# Fitting a nanobody to an ABM domain

How does a binder cover oily side chains when charged ones lie right beside them? That was the problem posed by this site on an ABM domain-containing protein from Bacillales. Helices, strands and loops brought methionine, leucine and phenylalanine close to glutamate and lysine. Burying nonpolar surface is generally favorable, but stripping water from a charge is costly unless a partner replaces it.

The target sequence: MKNEQYVMELVLFKLKEGTDKDSFHKAAAELSDALQTQLPGFKERQLLHTSDETQWTDIVYWSDMQMAVAAMEKLKSVPAFQTFASMIDSKDIHLLHLIPVNLET

The starting nanobody: QVQLVESGGGLVQAGGSLRLSCAASGIPVSDVYMGWYRQAPGKERELVAGIEALTGSTYYADSVKGRFTISRDNAKNTVYLQMNSLKPEDTAVYYCAALDVRGLYEFYWGQGTQVTVSS

Predicted starting complex, target first:
């Protein structure tokens, strides 16, 4: 198949002080299951952190911008998302939607 | 409380222009993702244009790219949609929306403004 456009959603955040990492990992896994089964246009997810675990990045690939933005509205009512988001420090959340550059010639 | 009030809709002939305004209160437009959506009769609501909080980076649906421009005026706490070269297929109710990712993806919607483009 030829190159397809996708949208990469990049969310940078910190955890609330005292967050139990095992609980966060479990919540993150449950959110991945919900994304796969309940959110149209979901393609792939990668959750990452800095080596000292002080800064986190959630990368989610969507089929297009319409789906990425629609997912933000839907996620508010998804219990797995509510649990996941409750562990995040809301003061320093940054979100970007990024479009791939085709570097093939 | 967060409130979004759209204005500027109306009837216009094909090829004409309109400028929609979304006056926000209760939240700075620079702190949130702002988007314009539209819904034509019998169709699902679609994202038309958006502007990101931090960077001010903009997005446009392919159907409006080059014709519509989203902008914001932080001093007036207002977001605009300049719609040029209007076509009958642009006929819809246009909604302003705000998304605060800091508040568990709190979504706020205006009541909508009708745009009708006659041929």
């Amino acid at each position: 198949m030829k190159n397809e456009q996708y949208v990469m959603e990049l969310v940078l955040f910190k955890l609330k002080e005292g967050t139990d990492k095992d609980s966060f990992h479990k919540a993150a896994a449950e959110l991945s299951d919900a994304l796969q089964t309940q959110l149209p246009g979901f393609k792939e997810r990668q959750l990452l952190h800095t080596s000292d675990e002080t800064q986190w990045t959630d990368i989610v690939y969507w089929s297009d911008m319409q789906m990425a933005v629609a997912a933000m509205e839907k996620l508010k009512s998804v219990p797995a998302f509510q649990t996941f988001a409750s562990m995040i420090d809301s003061k320093d959340i940054h979100l970007l939607h990024l479009i791939p550059v085709n570097l093939e010639t | 409380q967060v409130q979004l009030v759209e204005s500027g809709g109306g009837l216009v002939q094909a090829g004409g222009s309109l400028r929609l305004s979304c006056a926000a209160s209760g939240i700075p437009v620079s702190d949130v993702y702002m988007g314009w959506y539209r819904q034509a009769p019998g169709k699902e609501r679609e994202l038309v244009a958006g502007i990101e909080a931090l960077t001010g980076s903009t997005y446009y649906a392919d159907s409006v790219k080059g014709r519509f421009t989203i902008s914001r005026d932080n001093a007036k706490n207002t977001v605009y949609l300049q719609m040029n070269s209007l076509k009958p297929e642009d006929t819809a109710v246009y909604y302003c929306a705000a998304l605060d990712v800091r508040g568990l993806y709190e979504f706020y919607w205006g009541q909508g403004t009708q745009v009708t483009v006659s041929s």

Residues are numbered sequentially along each chain, with no antibody numbering scheme. The structures were all modeled, so every effect on binding is a prediction, not a measurement.

At the start, the nanobody's CDR1, CDR2 and framework met the target helix around M65 and V69, while CDR3 reached across helix, loop and strand. A script chose edits to the nanobody, and each mutant was built from and compared with the incumbent, the best design up to that point.

## 1. T55R, Y59W, E106D and F107W

With T55R, Y59W, E106D and F107W together, predicted affinity fell. In CDR2, T55 had grazed target L96 and Y59 had rested against target M65. In CDR3, E106 had formed a salt bridge with target K76, and F107 had leaned on target E73. The mutant could not be placed reliably, so its contacts were unknown and no single edit could be blamed.

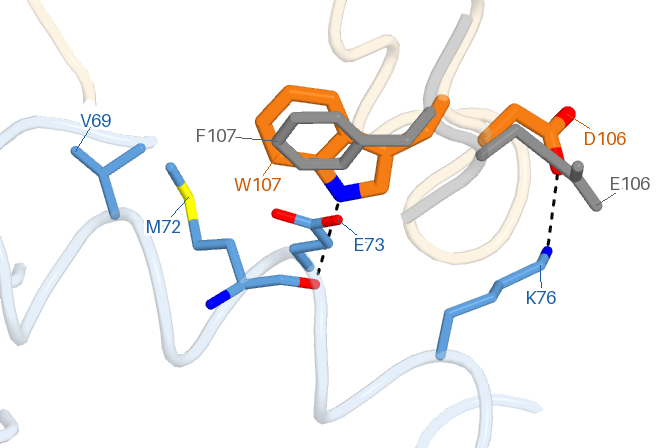
F107W and E106D near target V69, M72, E73 and K76, with old side chains in gray, new ones in orange and target residues in blue. The close-ups each come from a single predicted structure, whose polar contacts are dashed; a bond that most other predictions lack is treated as absent in the text.

## 2. E52R, L54V, R102K and Y105Q

The combination of E52R, L54V, R102K and Y105Q was predicted to weaken binding greatly. E52 and L54 had only brushed the target strand from H94 to H97, while R102 had met target S90. Y105 had lain against target M72, L75 and F81, a nonpolar cluster that glutamine would probably cover poorly. That remained a guess, since no dependable pose emerged.

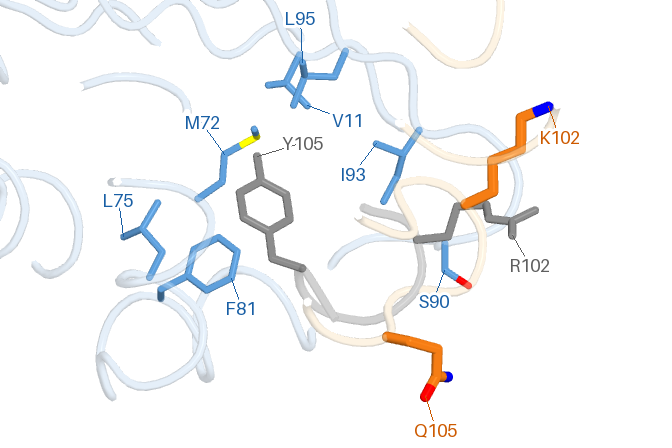
Y105Q and R102K, laid onto the incumbent's pose, near target M72, L75, F81 and S90.

## 3. Y33F

Y33F left predicted binding essentially unchanged. This CDR1 ring sat against target V69 with or without its hydroxyl, suggesting that the nonpolar ring supplied the contact. The starting design remained the incumbent.

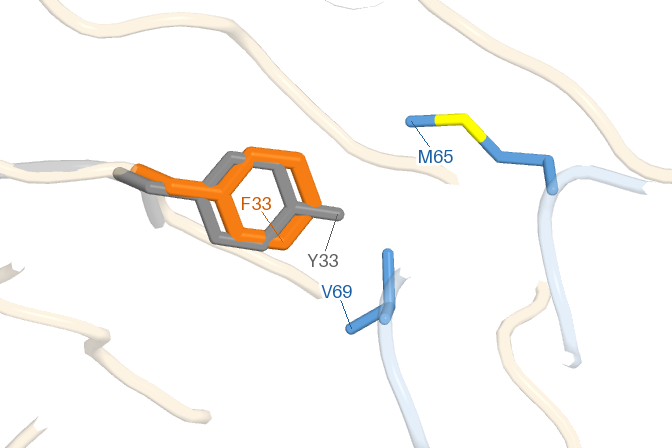
Y33F beside target M65 and V69.

## 4. V101I and F107K

For V101I with F107K, the predicted effect was neutral, and neither edit was kept. Isoleucine touched target I93 and L95 just as valine had, so the extra carbon found no new partner. Lysine stayed against target E73 but formed no salt bridge: opposite charges could be neighbors without pairing.

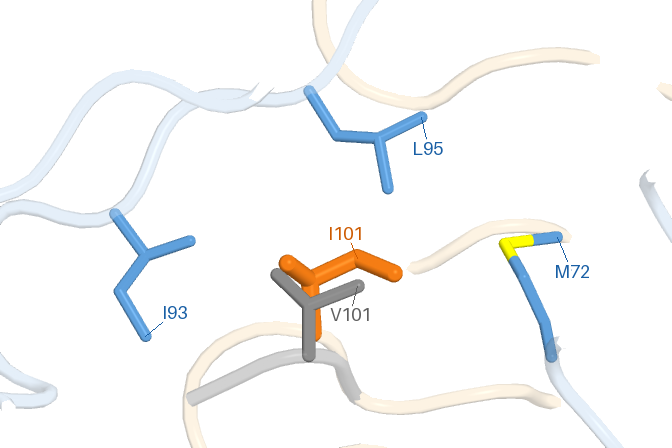
V101I near target M72, I93 and L95.

## 5. Y59I and E106W

Predicted affinity fell sharply with Y59I and E106W. One edit took away the ring lying on target M65, and the other replaced the acidic partner of target K76 with a bulky, neutral indole. Either loss could have mattered, but the modeled complex was too uncertain to tell.

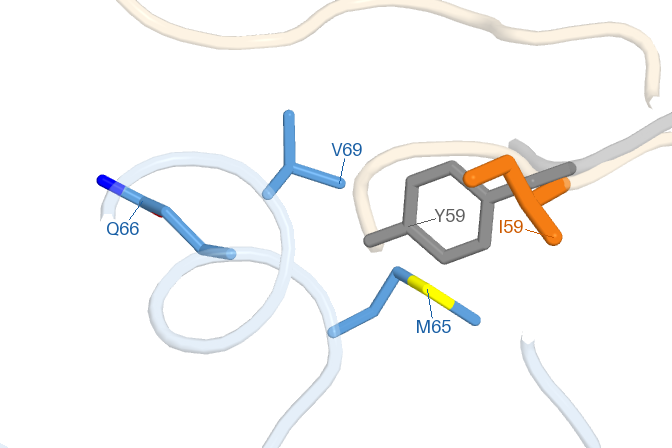
Y59I near target M65, Q66 and V69.

## 6. L99G

After L99G, predicted binding was about the same. The CDR3 leucine had touched target M72, which glycine could not hold. Binder Y33 picked up contact with that methionine, perhaps making up the difference. The incumbent stayed.

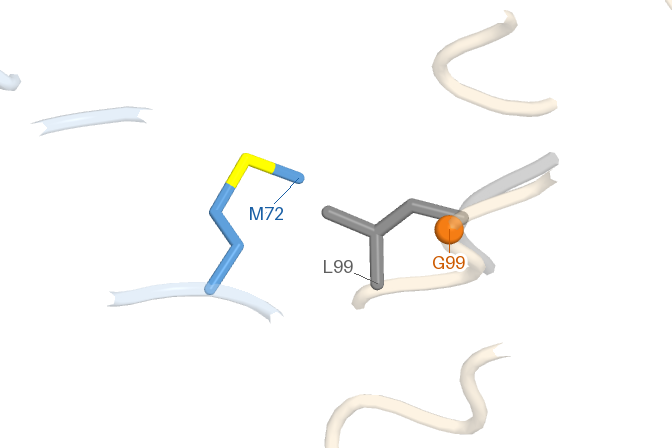
L99G beside target M72.

## 7. Y59I and Y105R

Pairing Y59I with Y105R was predicted to diminish binding severely. The mutant gave up the ring on target M65 and the ring among target M72, L75 and F81, and no credible pose was found. Burying arginine in that cluster would likely be costly, although Y59I had now appeared in two large predicted losses and was equally suspect.

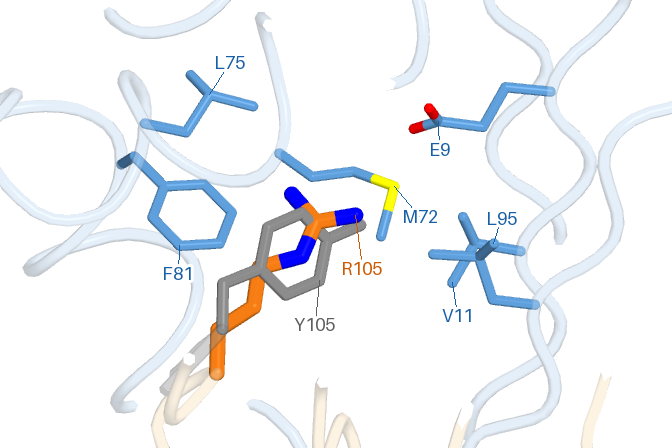
Y105R near target M72, L75, F81 and L95.

## 8. Y105E

Y105E alone reduced predicted binding. The mutant's placement was uncertain, but this time the loss belonged to one position. Glutamate offered a charge, and much less nonpolar surface, where tyrosine had met target M72, L75 and F81. The inference was that this cluster favored a large, uncharged partner.

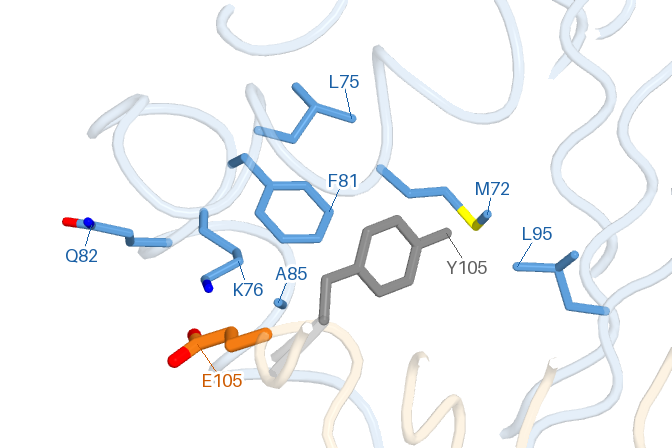
Y105E near target M72, L75, K76 and F81.

## 9. E52S, Y59L, L104D and F107H

The predicted effect of E52S, Y59L, L104D and F107H was strongly negative. E52 had skimmed the target strand, and the other three residues had touched target M65, A85 and E73, respectively. Losing the ring at 59 or putting an acid beside the nonpolar A85 might have explained it, but there was no trustworthy structure to check.

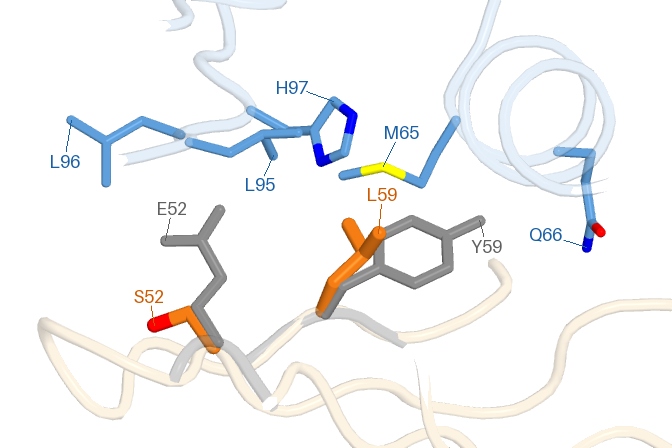
Y59L and E52S, laid onto the incumbent's pose, near target M65, Q66, L96 and H97.

## 10. Y33D and F107S

Y33D and F107S were predicted to weaken binding substantially. Rings that had covered target V69 and E73 became small polar groups, and the mutant lacked a convincing pose. Position 107 had already tolerated lysine alongside V101I, which cast some suspicion on aspartate facing the greasy V69, though serine was also far shorter than lysine.

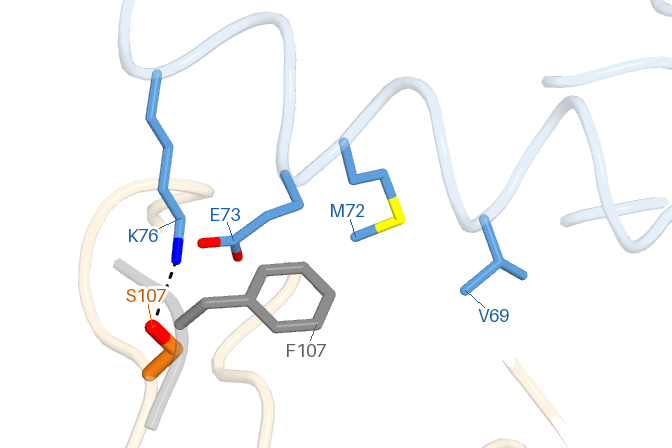
F107S near target V69, M72, E73 and K76.

## 11. L54F and F107W

With L54F and F107W, predicted affinity rose, and this mutant became the incumbent. Tryptophan kept the contact with target E73 and extended to target M72, while F54 made no lasting contact where leucine had brushed target H94.

Elsewhere, binder R102 gained a hydrogen bond to the backbone of target I93. Binder L47 lost its backbone hydrogen bond to target Q66, L104 left target A85, and Y105 left target M72. The broader indole was a plausible source of the gain, but it was not tested alone.

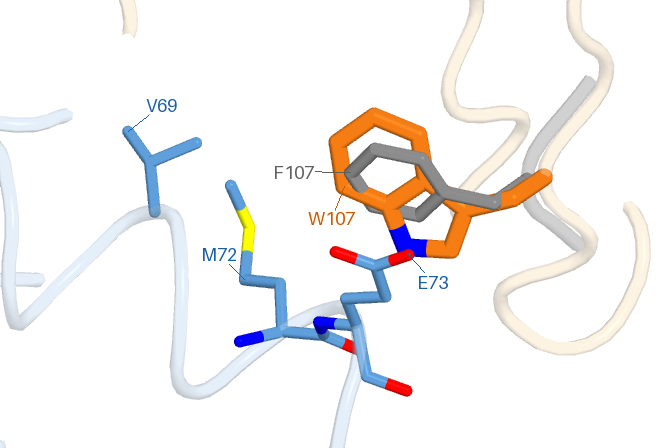
F107W against target V69, M72 and E73.

## 12. G103A

G103A was predicted to boost binding, and it was carried forward. Neither glycine nor alanine held a persistent contact with the target, so the effect appeared indirect. Binder Y33 gained contact with target M72, and binder Y59 gained a hydrogen bond to the backbone of target Q66. Alanine permits fewer backbone conformations than glycine and may have steadied CDR3.

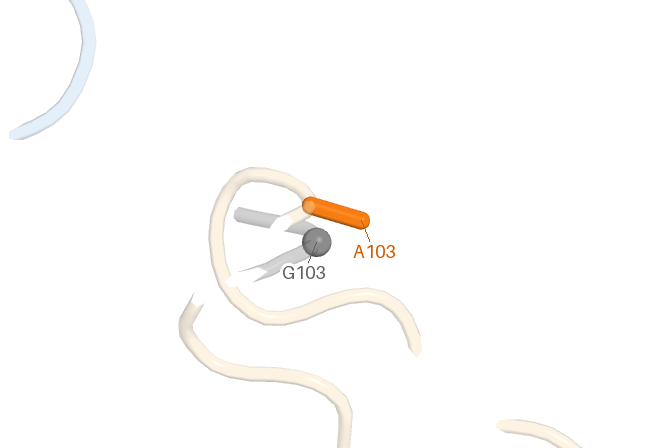
G103A, with no target residue close enough to be drawn.

## 13. V32A, Y33F, T55D and L99G

Together, V32A, Y33F, T55D and L99G improved predicted binding greatly, and all four entered the incumbent. Position 32 stayed clear of the target. The ring at 33 shifted from target M72 to V69, D55 settled against target L96 where threonine had only grazed it, and G99 gave up target M72.

Binder F54 now reached target H94, and the backbones of binder L47 and A103 hydrogen-bonded to target Q66 and K76, respectively. Hydrogen bonds from binder E52, Y59 and R102 to the target backbone at H97, Q66 and I93 disappeared. Y33F and L99G had each been neutral in the starting design, so the gain may have come from the other edits or from a combined reseating of the loops.

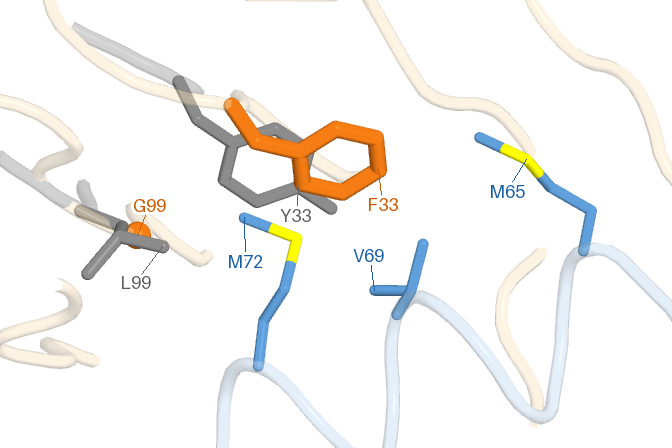
Y33F and L99G near target M65, V69 and M72.

## 14. Y59H, R102N, L104F and E106Y

Predicted binding was heavily reduced by Y59H, R102N, L104F and E106Y. In the incumbent, Y59 touched target M65 and hydrogen-bonded to Q66, while R102 hydrogen-bonded to the target loop at S90 and K91. L104 lay against target A85 and S90, and E106 against target K76. The mutant could not be positioned with confidence, leaving open whether lost bonds or crowding by the new CDR3 rings mattered more.

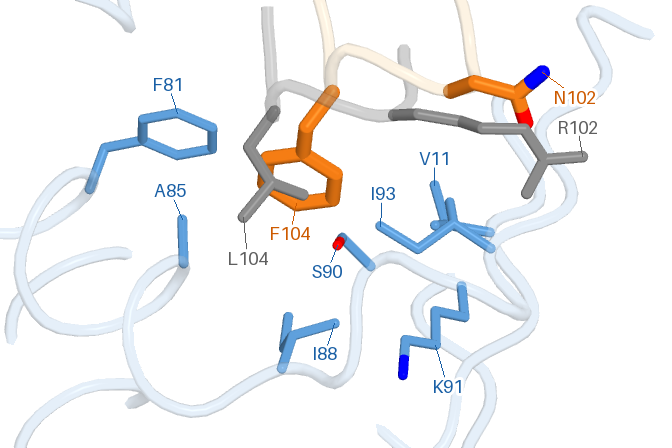
L104F and R102N near target A85, I88, S90 and K91.

## 15. F33L, Y59E, V101M and R102Y

F33L, Y59E, V101M and R102Y were predicted to diminish binding markedly. Leucine and methionine kept nonpolar chemistry opposite target V69 and I93, though with different shapes. The harsher changes put an acid beside target M65 and removed the arginine at the target's S90 and K91. With no reliable pose, their shares of the loss could not be separated.

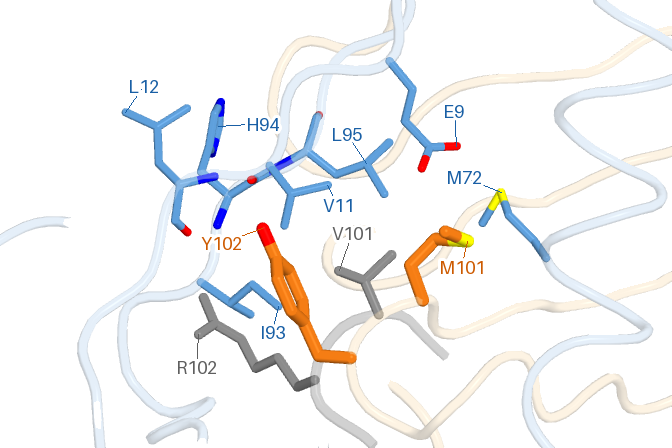
R102Y and V101M, laid onto the incumbent's pose, near target M72, I93, H94 and L95.

## 16. E106D

The predicted effect of E106D was positive, and the mutant took over as incumbent. By this stage glutamate merely rested against target K76, whereas aspartate formed a salt bridge with it. Binder L104 also gained contact with target I88. The acid, shorter by one methylene, apparently suited the loop's present geometry. The same edit had been part of the first mutant, a reminder that a group's result says little about each member.

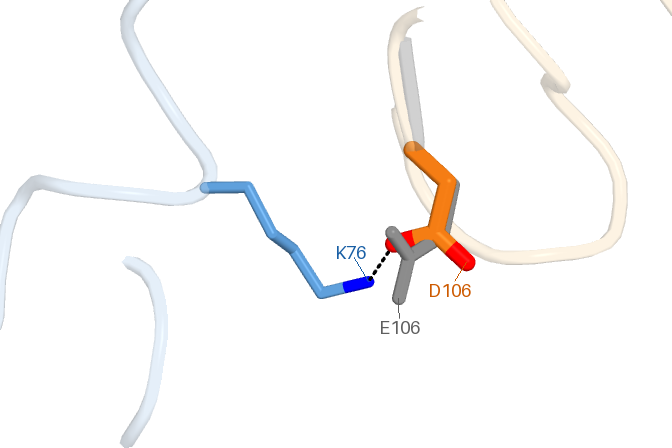
E106D beside target K76.

## 17. Y105I

Y105I caused predicted affinity to fall steeply. Tyrosine had spanned target M72, L75, F81 and L95, but isoleucine reached only M72 and F81. Binder V101 also lost target I93, and the hydrogen bonds from binder R102 to target K91 and from binder A103 to target K76 vanished. A new contact between binder F54 and target L95 did not compensate. Being nonpolar was evidently not enough: the ring's reach seemed to hold the surrounding loop in place.

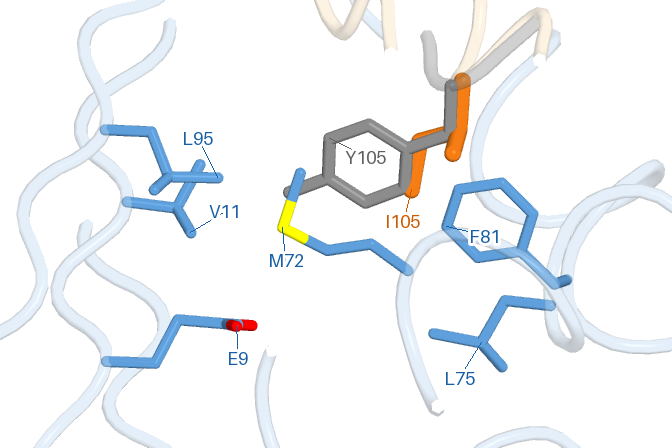
Y105I among target M72, L75, F81 and L95.

## 18. F54L, Y59A, G99I and R102I

With F54L, Y59A, G99I and R102I, the predicted effect was strongly negative. The edits removed the rings against target I93 and H94 and against target M65 and Q66, along with the arginine at target S90 and K91. They also added bulk where glycine had just skimmed target M72. No dependable complex emerged to single out a cause.

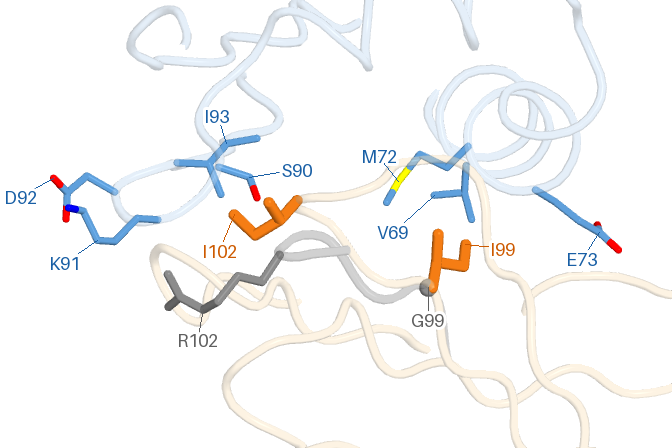
R102I and G99I, laid onto the incumbent's pose, near target M72, S90, K91 and I93.

## What this target wants

The best design was mutant 16, carrying V32A, Y33F, L54F, T55D, L99G, G103A, E106D and F107W. Its predicted binding was greatly improved over the start, and its interface was modeled with confidence.

The final sequence: QVQLVESGGGLVQAGGSLRLSCAASGIPVSDAFMGWYRQAPGKERELVAGIEAFDGSTYYADSVKGRFTISRDNAKNTVYLQMNSLKPEDTAVYYCAAGDVRALYDWYWGQGTQVTVSS

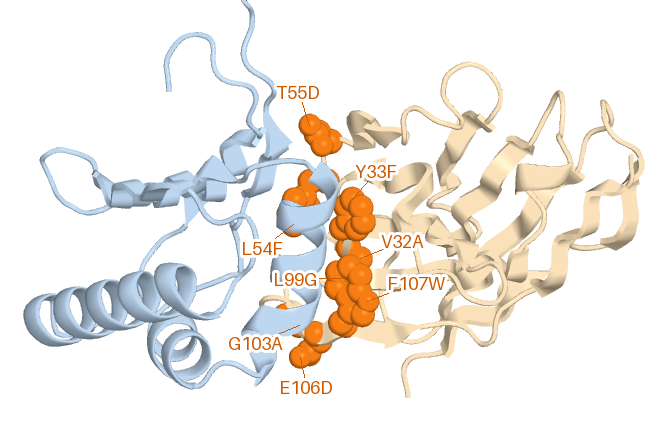
The final complex, with the target in pale blue, the binder in pale orange and side chains that differ from the start as orange spheres.

Most clearly, the predictions favored tyrosine at binder position 105, spanning target M72, L75, F81 and L95. Around it, they favored nonpolar V101 against target I93 and L95, and L104 against target A85 and I88. Single edits supported alanine at 103 and a short acid at 106 to pair with target K76.

Along the target helix, the favored design placed a ring at 33 on V69 and tryptophan at 107 across M72 and E73, with framework R45 and W109 supplying polar partners for E73. Binder F54 and E52 met the target strand at H94 and H97. Every mutant that replaced binder Y59 or R102 had reduced predicted binding, although each carried other edits too.

The predictions therefore argued against a charged or smaller side chain at 105 and, less directly, against losing Y59 or R102, putting acids at 33 or 104, or placing an aromatic at 106. They favored broad rings over the nonpolar patches, with charges set where they could reach a partner.